The surface this binder covers combines a helical patch, bearing tryptophan, arginine and several small side chains, with neighboring strands and loops rich in basic residues and threonine. It belongs to an AlpA family phage regulatory protein from Yersiniaceae.

Target sequence: MRHENTTHGSLPAAGFVRQKALMPCLPFSPATLWRRVSAGTFPKPVKISTRITAWKVDEIWEWIESQQHH

The binder is a 93-residue minibinder that starts as: QRLRPATAAERREADELVGGVMEVAYRFGPDQPSAKRLIEALMAADDPIEAAQALVGLYRSDSAEIRRDFGENSGEILALLARLEPLVERLQQ

In silico complex, binder last:
Amino acid sequence: MRHENTTHGSLPAAGFVRQKALMPCLPFSPATLWRRVSAGTFPKPVKISTRITAWKVDEIWEWIESQQHH
Amino acid sequence: QRLRPATAAERREADELVGGVMEVAYRFGPDQPSAKRLIEALMAADDPIEAAQALVGLYRSDSAEIRRDFGENSGEILALLARLEPLVERLQQ
């Protein structure tokens, strides 16, 4: 069974994911994550509250799809 | 300031702490002046050790601005920066 068109981990189908849960799903380090966010080459997180920053899971799936055409 | 080559473990530690600093900066306001400087330092660095060195420089020069900008929440980001400092110091010759 091939899985090269999926994430490196298990993302929920919908909702939000915080950095700690996101990192195992990505092929790069925390420092690289933030470099890409700042450069506009990875989705920016949204501010849920003053203490919670998270990513919309559908935007992460869109990013994954865009990487598969490169 | 010249640094000796970091071990893989030291690079991982730097990378995790740098990521933690950035998470706090984005959580509490990436538009804050001190947060912008931290993000700019990350963007200019070529690897996690260079990023750590730059962030320690800002910790030493900008801690008052960090306290002003992050207010009562500054403890978390300052603690992360303070953990980077001995790592960078161990690498200096």

All structures and rankings here come from computational predictions of the interface, and none reflects a measured affinity. Each design adds substitutions to the incumbent, meaning the best binder so far, and is compared with it.

Design 1, A45E, ranks about level with the start. It puts a negative charge in a binder loop, but neither version can be placed on the target reliably, so there are no contacts to compare. The start remains the incumbent.

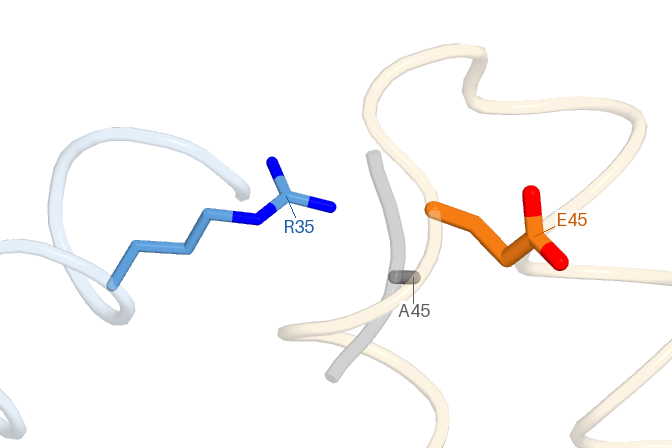
Binder substitution A45E near target R35, with the old side chain in gray, the new one in orange and the target in blue. In every panel, a dashed line is a polar contact in that particular model; the description keeps to bonds found in a majority of the models.

Design 2 is E23S+Y26W, and the ranking hardly moves. In the binder's first helix, an acid becomes a small polar residue and a tyrosine becomes a larger aromatic. There is still no dependable binding mode, and the pair is not kept.

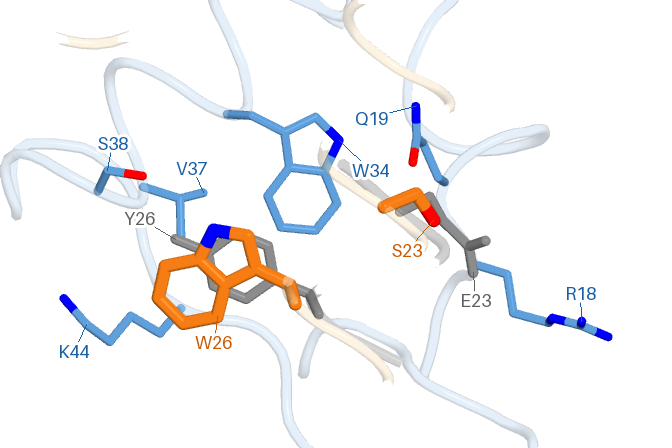
E23S+Y26W with target R18, Q19, W34, V37, S38 and K44.

Design 3, Y26W+D46P, ranks far higher and becomes the incumbent. The binder now has a defined placement, with its W26 lying against target W34, V37, S38 and K44. A broad indole suits this mix of aromatic and aliphatic surfaces. Binder P46, in a loop, only grazes target R35. Since W26 is also present in design 2, the difference could come from adding proline, retaining E23, or both.

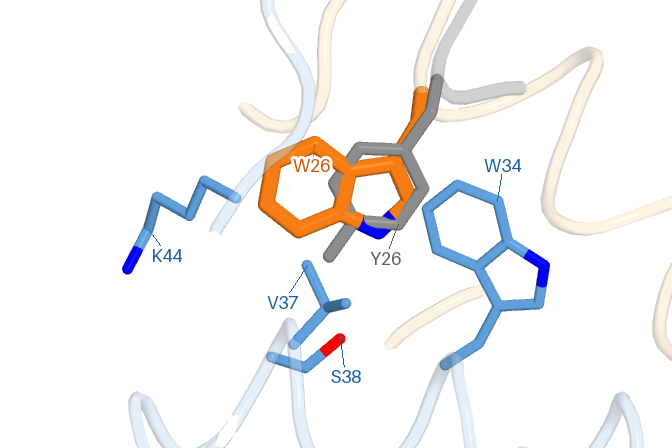
Y26W beside target W34, V37, S38 and K44.

With the reversal W26Y in design 4, predicted affinity falls. Tyrosine still rests on target W34 and V37 and hydrogen bonds to S38, but no longer reaches K44. Binder D15 and D47 also lose contacts with target A31 and R35, respectively. This isolates a benefit from tryptophan, probably its larger surface, so W26 stays. The variant differs from the start only by D46P yet has a defined placement, suggesting that proline contributes too, perhaps by stiffening its loop.

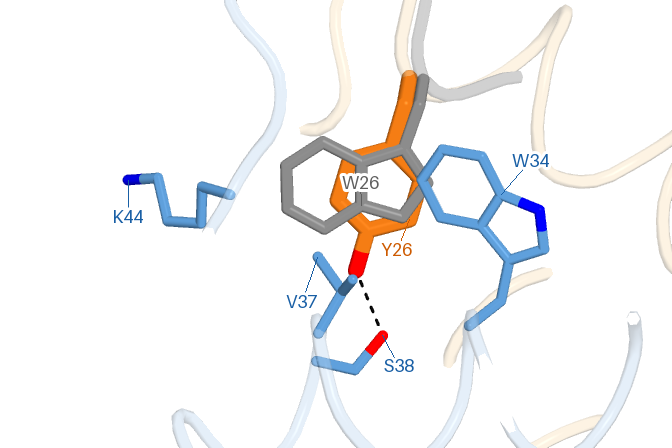
W26Y beside target W34, V37, S38 and K44.

Design 5 carries P48V and is predicted to bind more tightly. Proline in the binder's third helix only brushes target R35, whereas valine settles against target A31, a good nonpolar match for a methyl group. Binder D15 shifts from target A31 to P30, and binder G19 and R27 gain hydrogen bonds to target Q19 and T50, although binder M43 leaves target A39. The gain may reflect this wider reseating as well as the valine contact. V48 is carried forward.

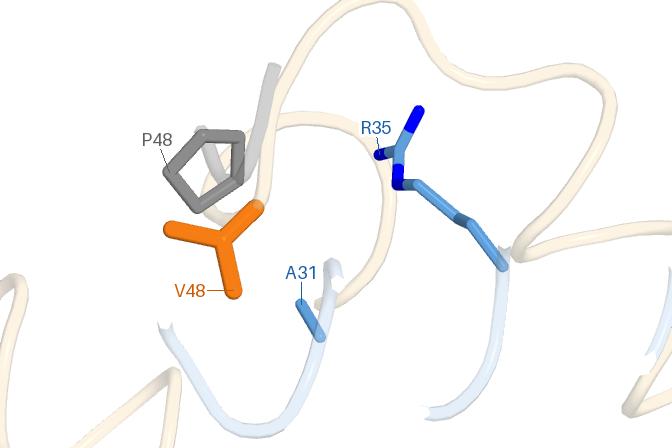
P48V with target A31 and R35.

Design 6, E23D, leaves predicted affinity essentially unchanged. Binder E23 forms a salt bridge with target R18 and lies against W34 and T53. The shorter aspartate keeps the charge but scarcely reaches them, and the hydrogen bonds just gained by binder G19 and R27 disappear. The contacts do not explain why this costs so little. The incumbent keeps E23.

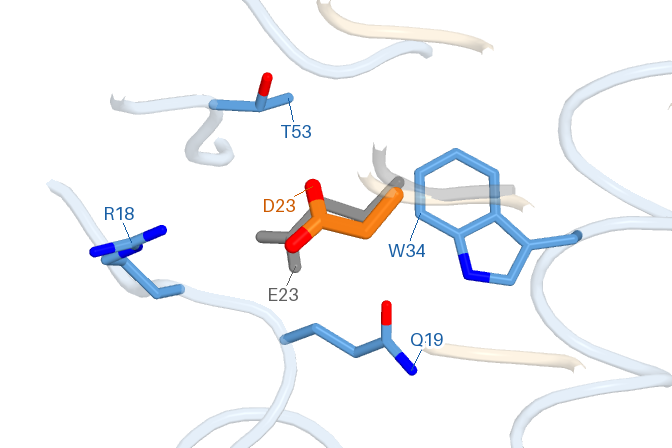
E23D among target R18, Q19, W34 and T53.

In design 7, A8P is expected neither to help nor to hurt. The position is early in the binder's first helix, and neither residue makes lasting contact with the target. Proline is often tolerated near the beginning of a helix, which may apply here. It is not adopted.

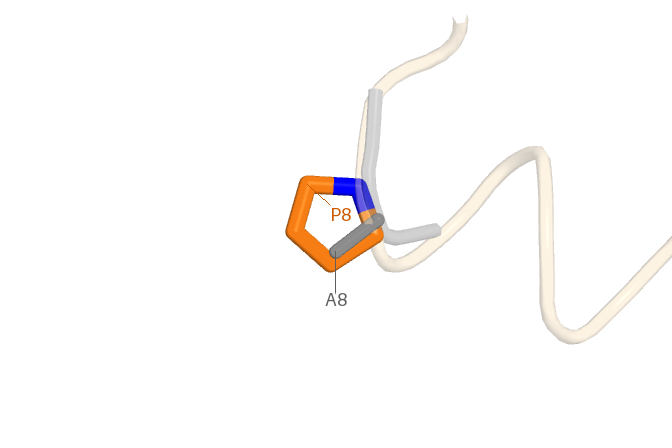
A8P, with no target residue close enough to draw.

Design 8 makes W26M, and predicted affinity decreases sharply. The indole's packing against target W34, V37, S38 and K44 gives way to a complex with no reliable arrangement. Methionine is hydrophobic but narrow and flexible. Together with the tyrosine result, this suggests that the patch favors a large, rigid, flat side chain, and W26 is retained.

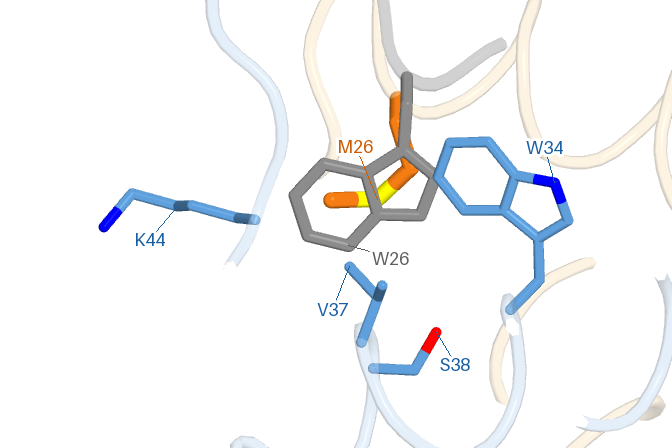
W26M with target W34, V37, S38 and K44.

Design 9, M22I, ranks lower and is set aside. Both side chains contact target W34 from the first helix, but the surroundings shift. Binder D15 moves from target P30 back to A31, and binder G19 and R27 lose their hydrogen bonds to target Q19 and T50. New contacts from binder M43 to target A39 and binder N73 to target R51 apparently do not compensate. Isoleucine branches close to the backbone and may fit around the tryptophan less easily than methionine.

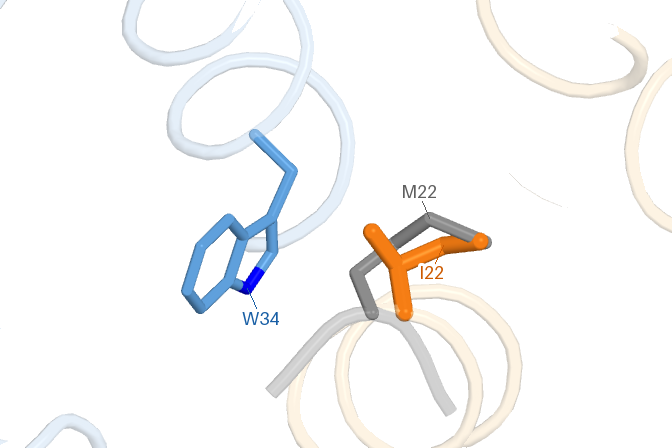
M22I next to target W34.

With F28I in design 10, predicted affinity rises, giving a new incumbent. Neither residue at this first-helix position contacts the target consistently. Binder N73 gains a hydrogen bond to the backbone of target T50, while binder R27 gives up its own bond there and its packing against target I52. That exchange does not clearly explain the gain; an indirect effect through the binder's internal packing is possible.

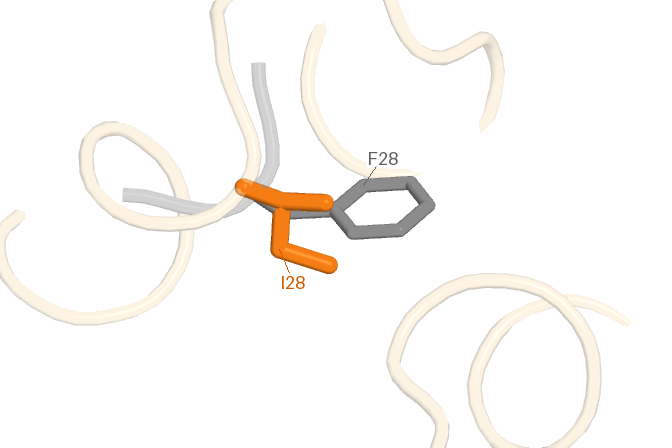
F28I, with no target residue near enough to show.

Design 11, L42D+A45Q, is predicted to bind much more weakly and is dropped. Binder L42, in the second helix, nestles against target W34 and R35 and hydrogen bonds to R35 through its backbone. Aspartate makes only glancing contact with R35, despite the opposite charge. Binder D15 and G19 lose contacts too, while E23 picks up target Q19. Loop position 45 keeps its backbone bond to R35, so losing leucine is the likelier cause, though the substitutions are not separated.

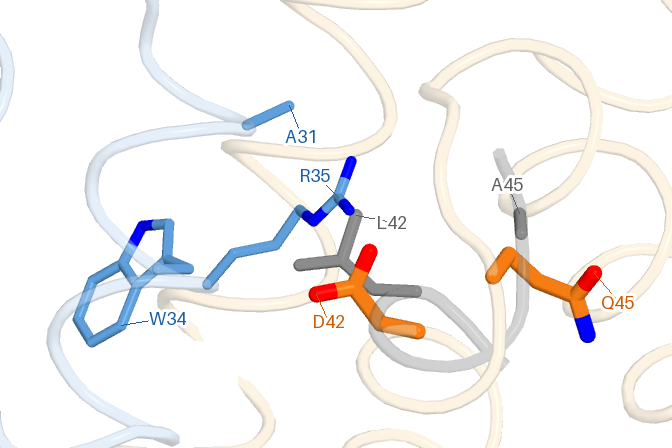
L42D+A45Q with target A31, W34 and R35.

Design 12 tests L42Y alone and ranks far lower. Where leucine fits against target W34 and R35, tyrosine leaves the binder without a trustworthy placement. Its long, rigid ring is plausibly the wrong size or shape for this space, so L42 stays.

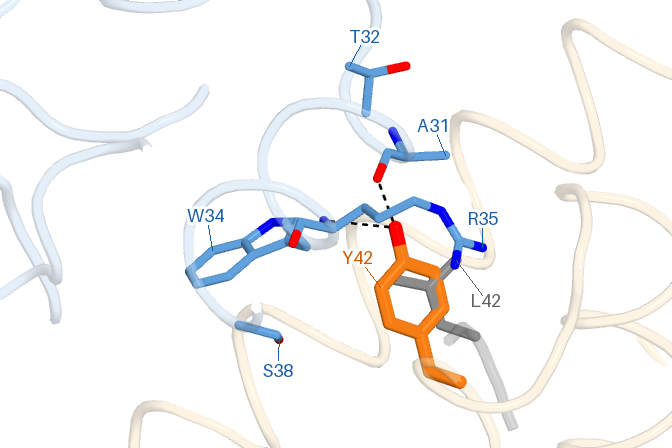
L42Y among target A31, T32, W34, R35 and S38.

In design 13, G19Y is expected to hurt badly. The backbone of binder G19, in the first helix, hydrogen bonds to target Q19 and W34, and with tyrosine no convincing complex emerges. Glycine usually costs helix stability, but here its lack of a side chain probably permits a close approach that a bulky ring would block. The incumbent stands.

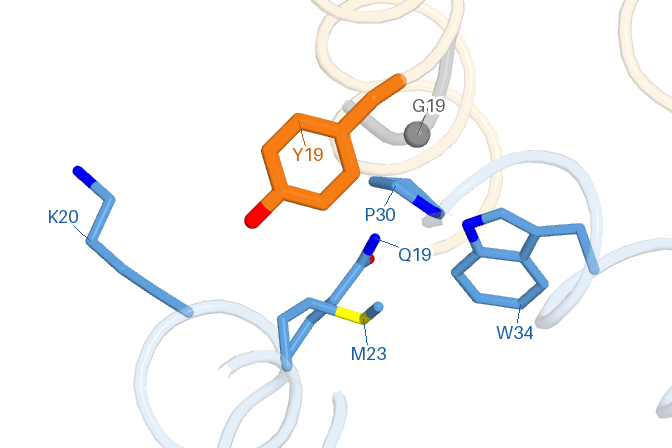
G19Y with target Q19, K20, M23, P30 and W34.

Design 14, Q32R+L58I, ranks about the same as the incumbent and is not kept. Binder position 32 is in a loop and position 58 is in the third helix. Neither engages the target steadily before or after, consistent with the added charge and altered branching having little net effect.

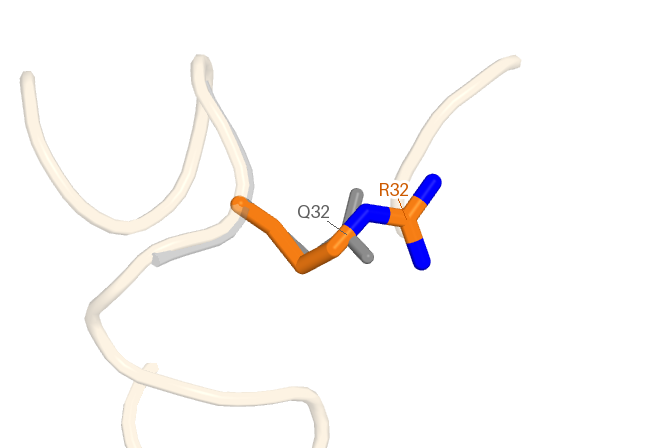
Q32R, with no target residue within drawing distance.

For design 15, E72S+N73W, predicted affinity falls steeply. Binder E72, in a loop, hydrogen bonds to target T50 and lies along R51, and serine maintains neither contact. Next door in the fourth helix, tryptophan leans on T50 and R51 but lacks asparagine's hydrogen bond to the T50 backbone. Binder R27 also trades contacts at T50 and R51 for a backbone bond to target K47. Bulk seems a poor replacement for polar contacts on this target loop, though either substitution could be responsible. Both are discarded.

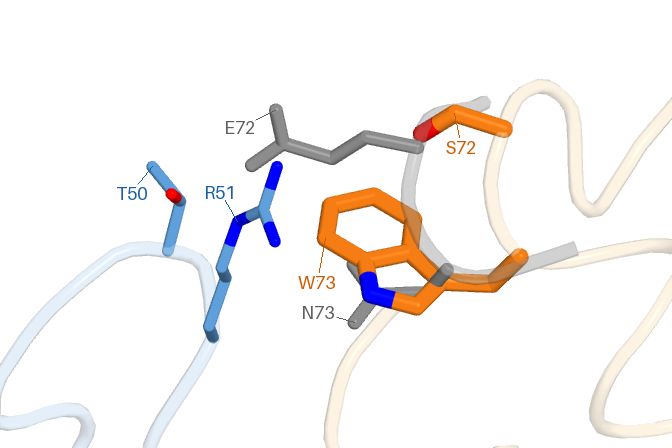
E72S+N73W beside target T50 and R51.

Design 16 combines E23W+E72Q and ranks far below the incumbent. Binder W23 contacts target R18, Q19 and W34 but cannot form glutamate's salt bridge. Binder Q72 loses the hydrogen bond to target T50 and only skims R51. The bonds from binder G19 to target Q19 and binder N73 to target T50 also go, while binder R27 gains one to target K47. Removing two acids facing arginines is a plausible cause, as is crowding by tryptophan. Neither substitution is kept.

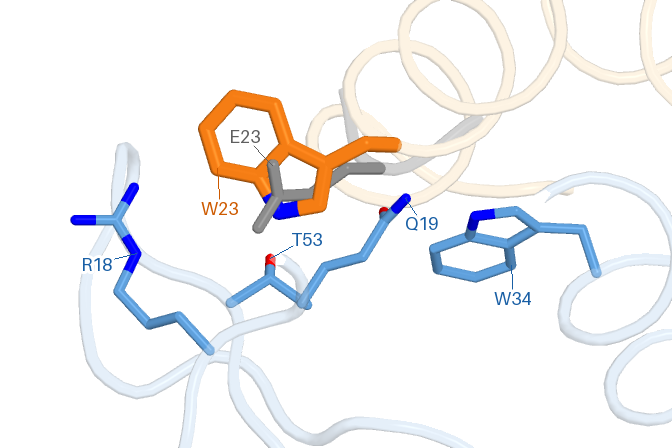
E23W among target R18, Q19, W34 and T53.

Design 17, N73T, is predicted to bind more weakly. The binder's asparagine hydrogen bonds to the backbone of target T50, whereas threonine hardly meets that residue. Threonine is polar too, but its hydroxyl sits closer to the main chain and probably lacks the reach. N73 remains.

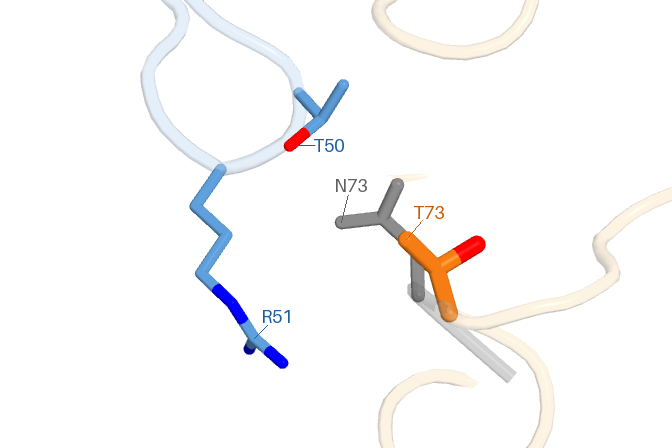
N73T next to target T50 and R51.

With L42Q in design 18, predicted affinity decreases greatly. Glutamine finds a hydrogen bond to the backbone of target A31, but gives up leucine's packing against W34 and R35 and its backbone bond to R35. Binder D15 and M43 also lose contacts with target S29 and R35, respectively. Taken with the aspartate and tyrosine variants, this points to a preference for a medium-sized aliphatic side chain.

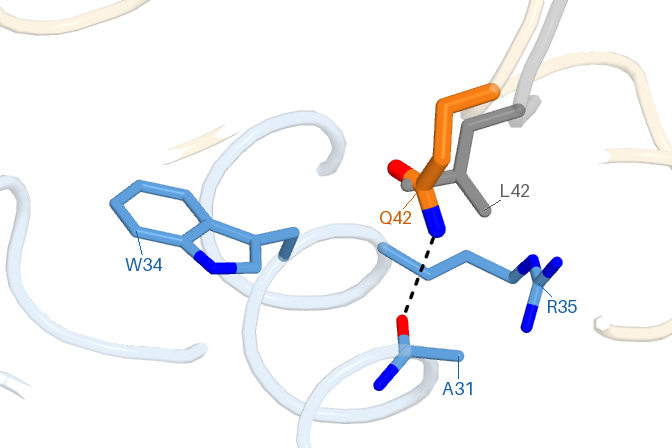
L42Q with target A31, W34 and R35.

The best binder overall is design 10, which carries Y26W+F28I+D46P+P48V. It ranks far higher than the start and has a confidently predicted interface.

Final sequence: QRLRPATAAERREADELVGGVMEVAWRIGPDQPSAKRLIEALMAAPDVIEAAQALVGLYRSDSAEIRRDFGENSGEILALLARLEPLVERLQQ

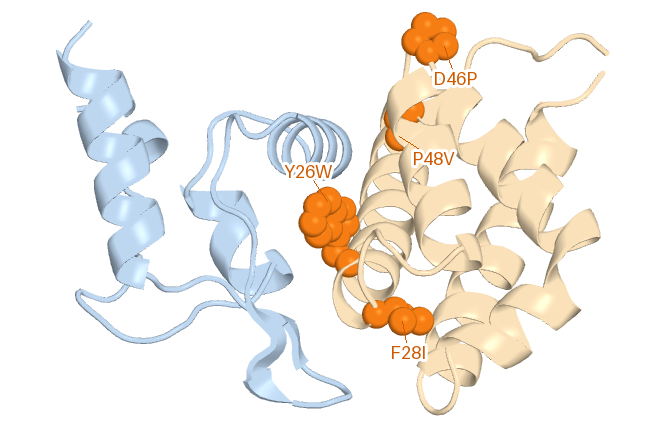
The whole final complex, with the target in pale blue, the binder in pale orange and side chains that differ from the start as orange spheres.

The predictions favor a binder that surrounds target W34 with well-fitted side chains. On the binder, that means a broad tryptophan at 26, methionine in preference to isoleucine at 22, leucine at 42, and glycine at 19, where the backbone comes close. Valine at 48 adds packing against target A31. Proline at 46 and isoleucine at 28 appear to help indirectly, with little or no target contact.

Around that center, the favored contacts are polar. An acid at binder position 23 faces target R18, with glutamate and aspartate ranking alike. Binder E72 and N73 hydrogen bond to the target loop containing T50 and R51. Binder D15, R27 and M43 also contribute modelled contacts, though no substitution tests them.

The changes to avoid, by these predictions, are a smaller side chain at 26, bulk at 19, a polar or aromatic replacement at 42, a shorter side chain at 73, and combinations that trade the polar rim's acids and hydrogen bonds for aromatic packing.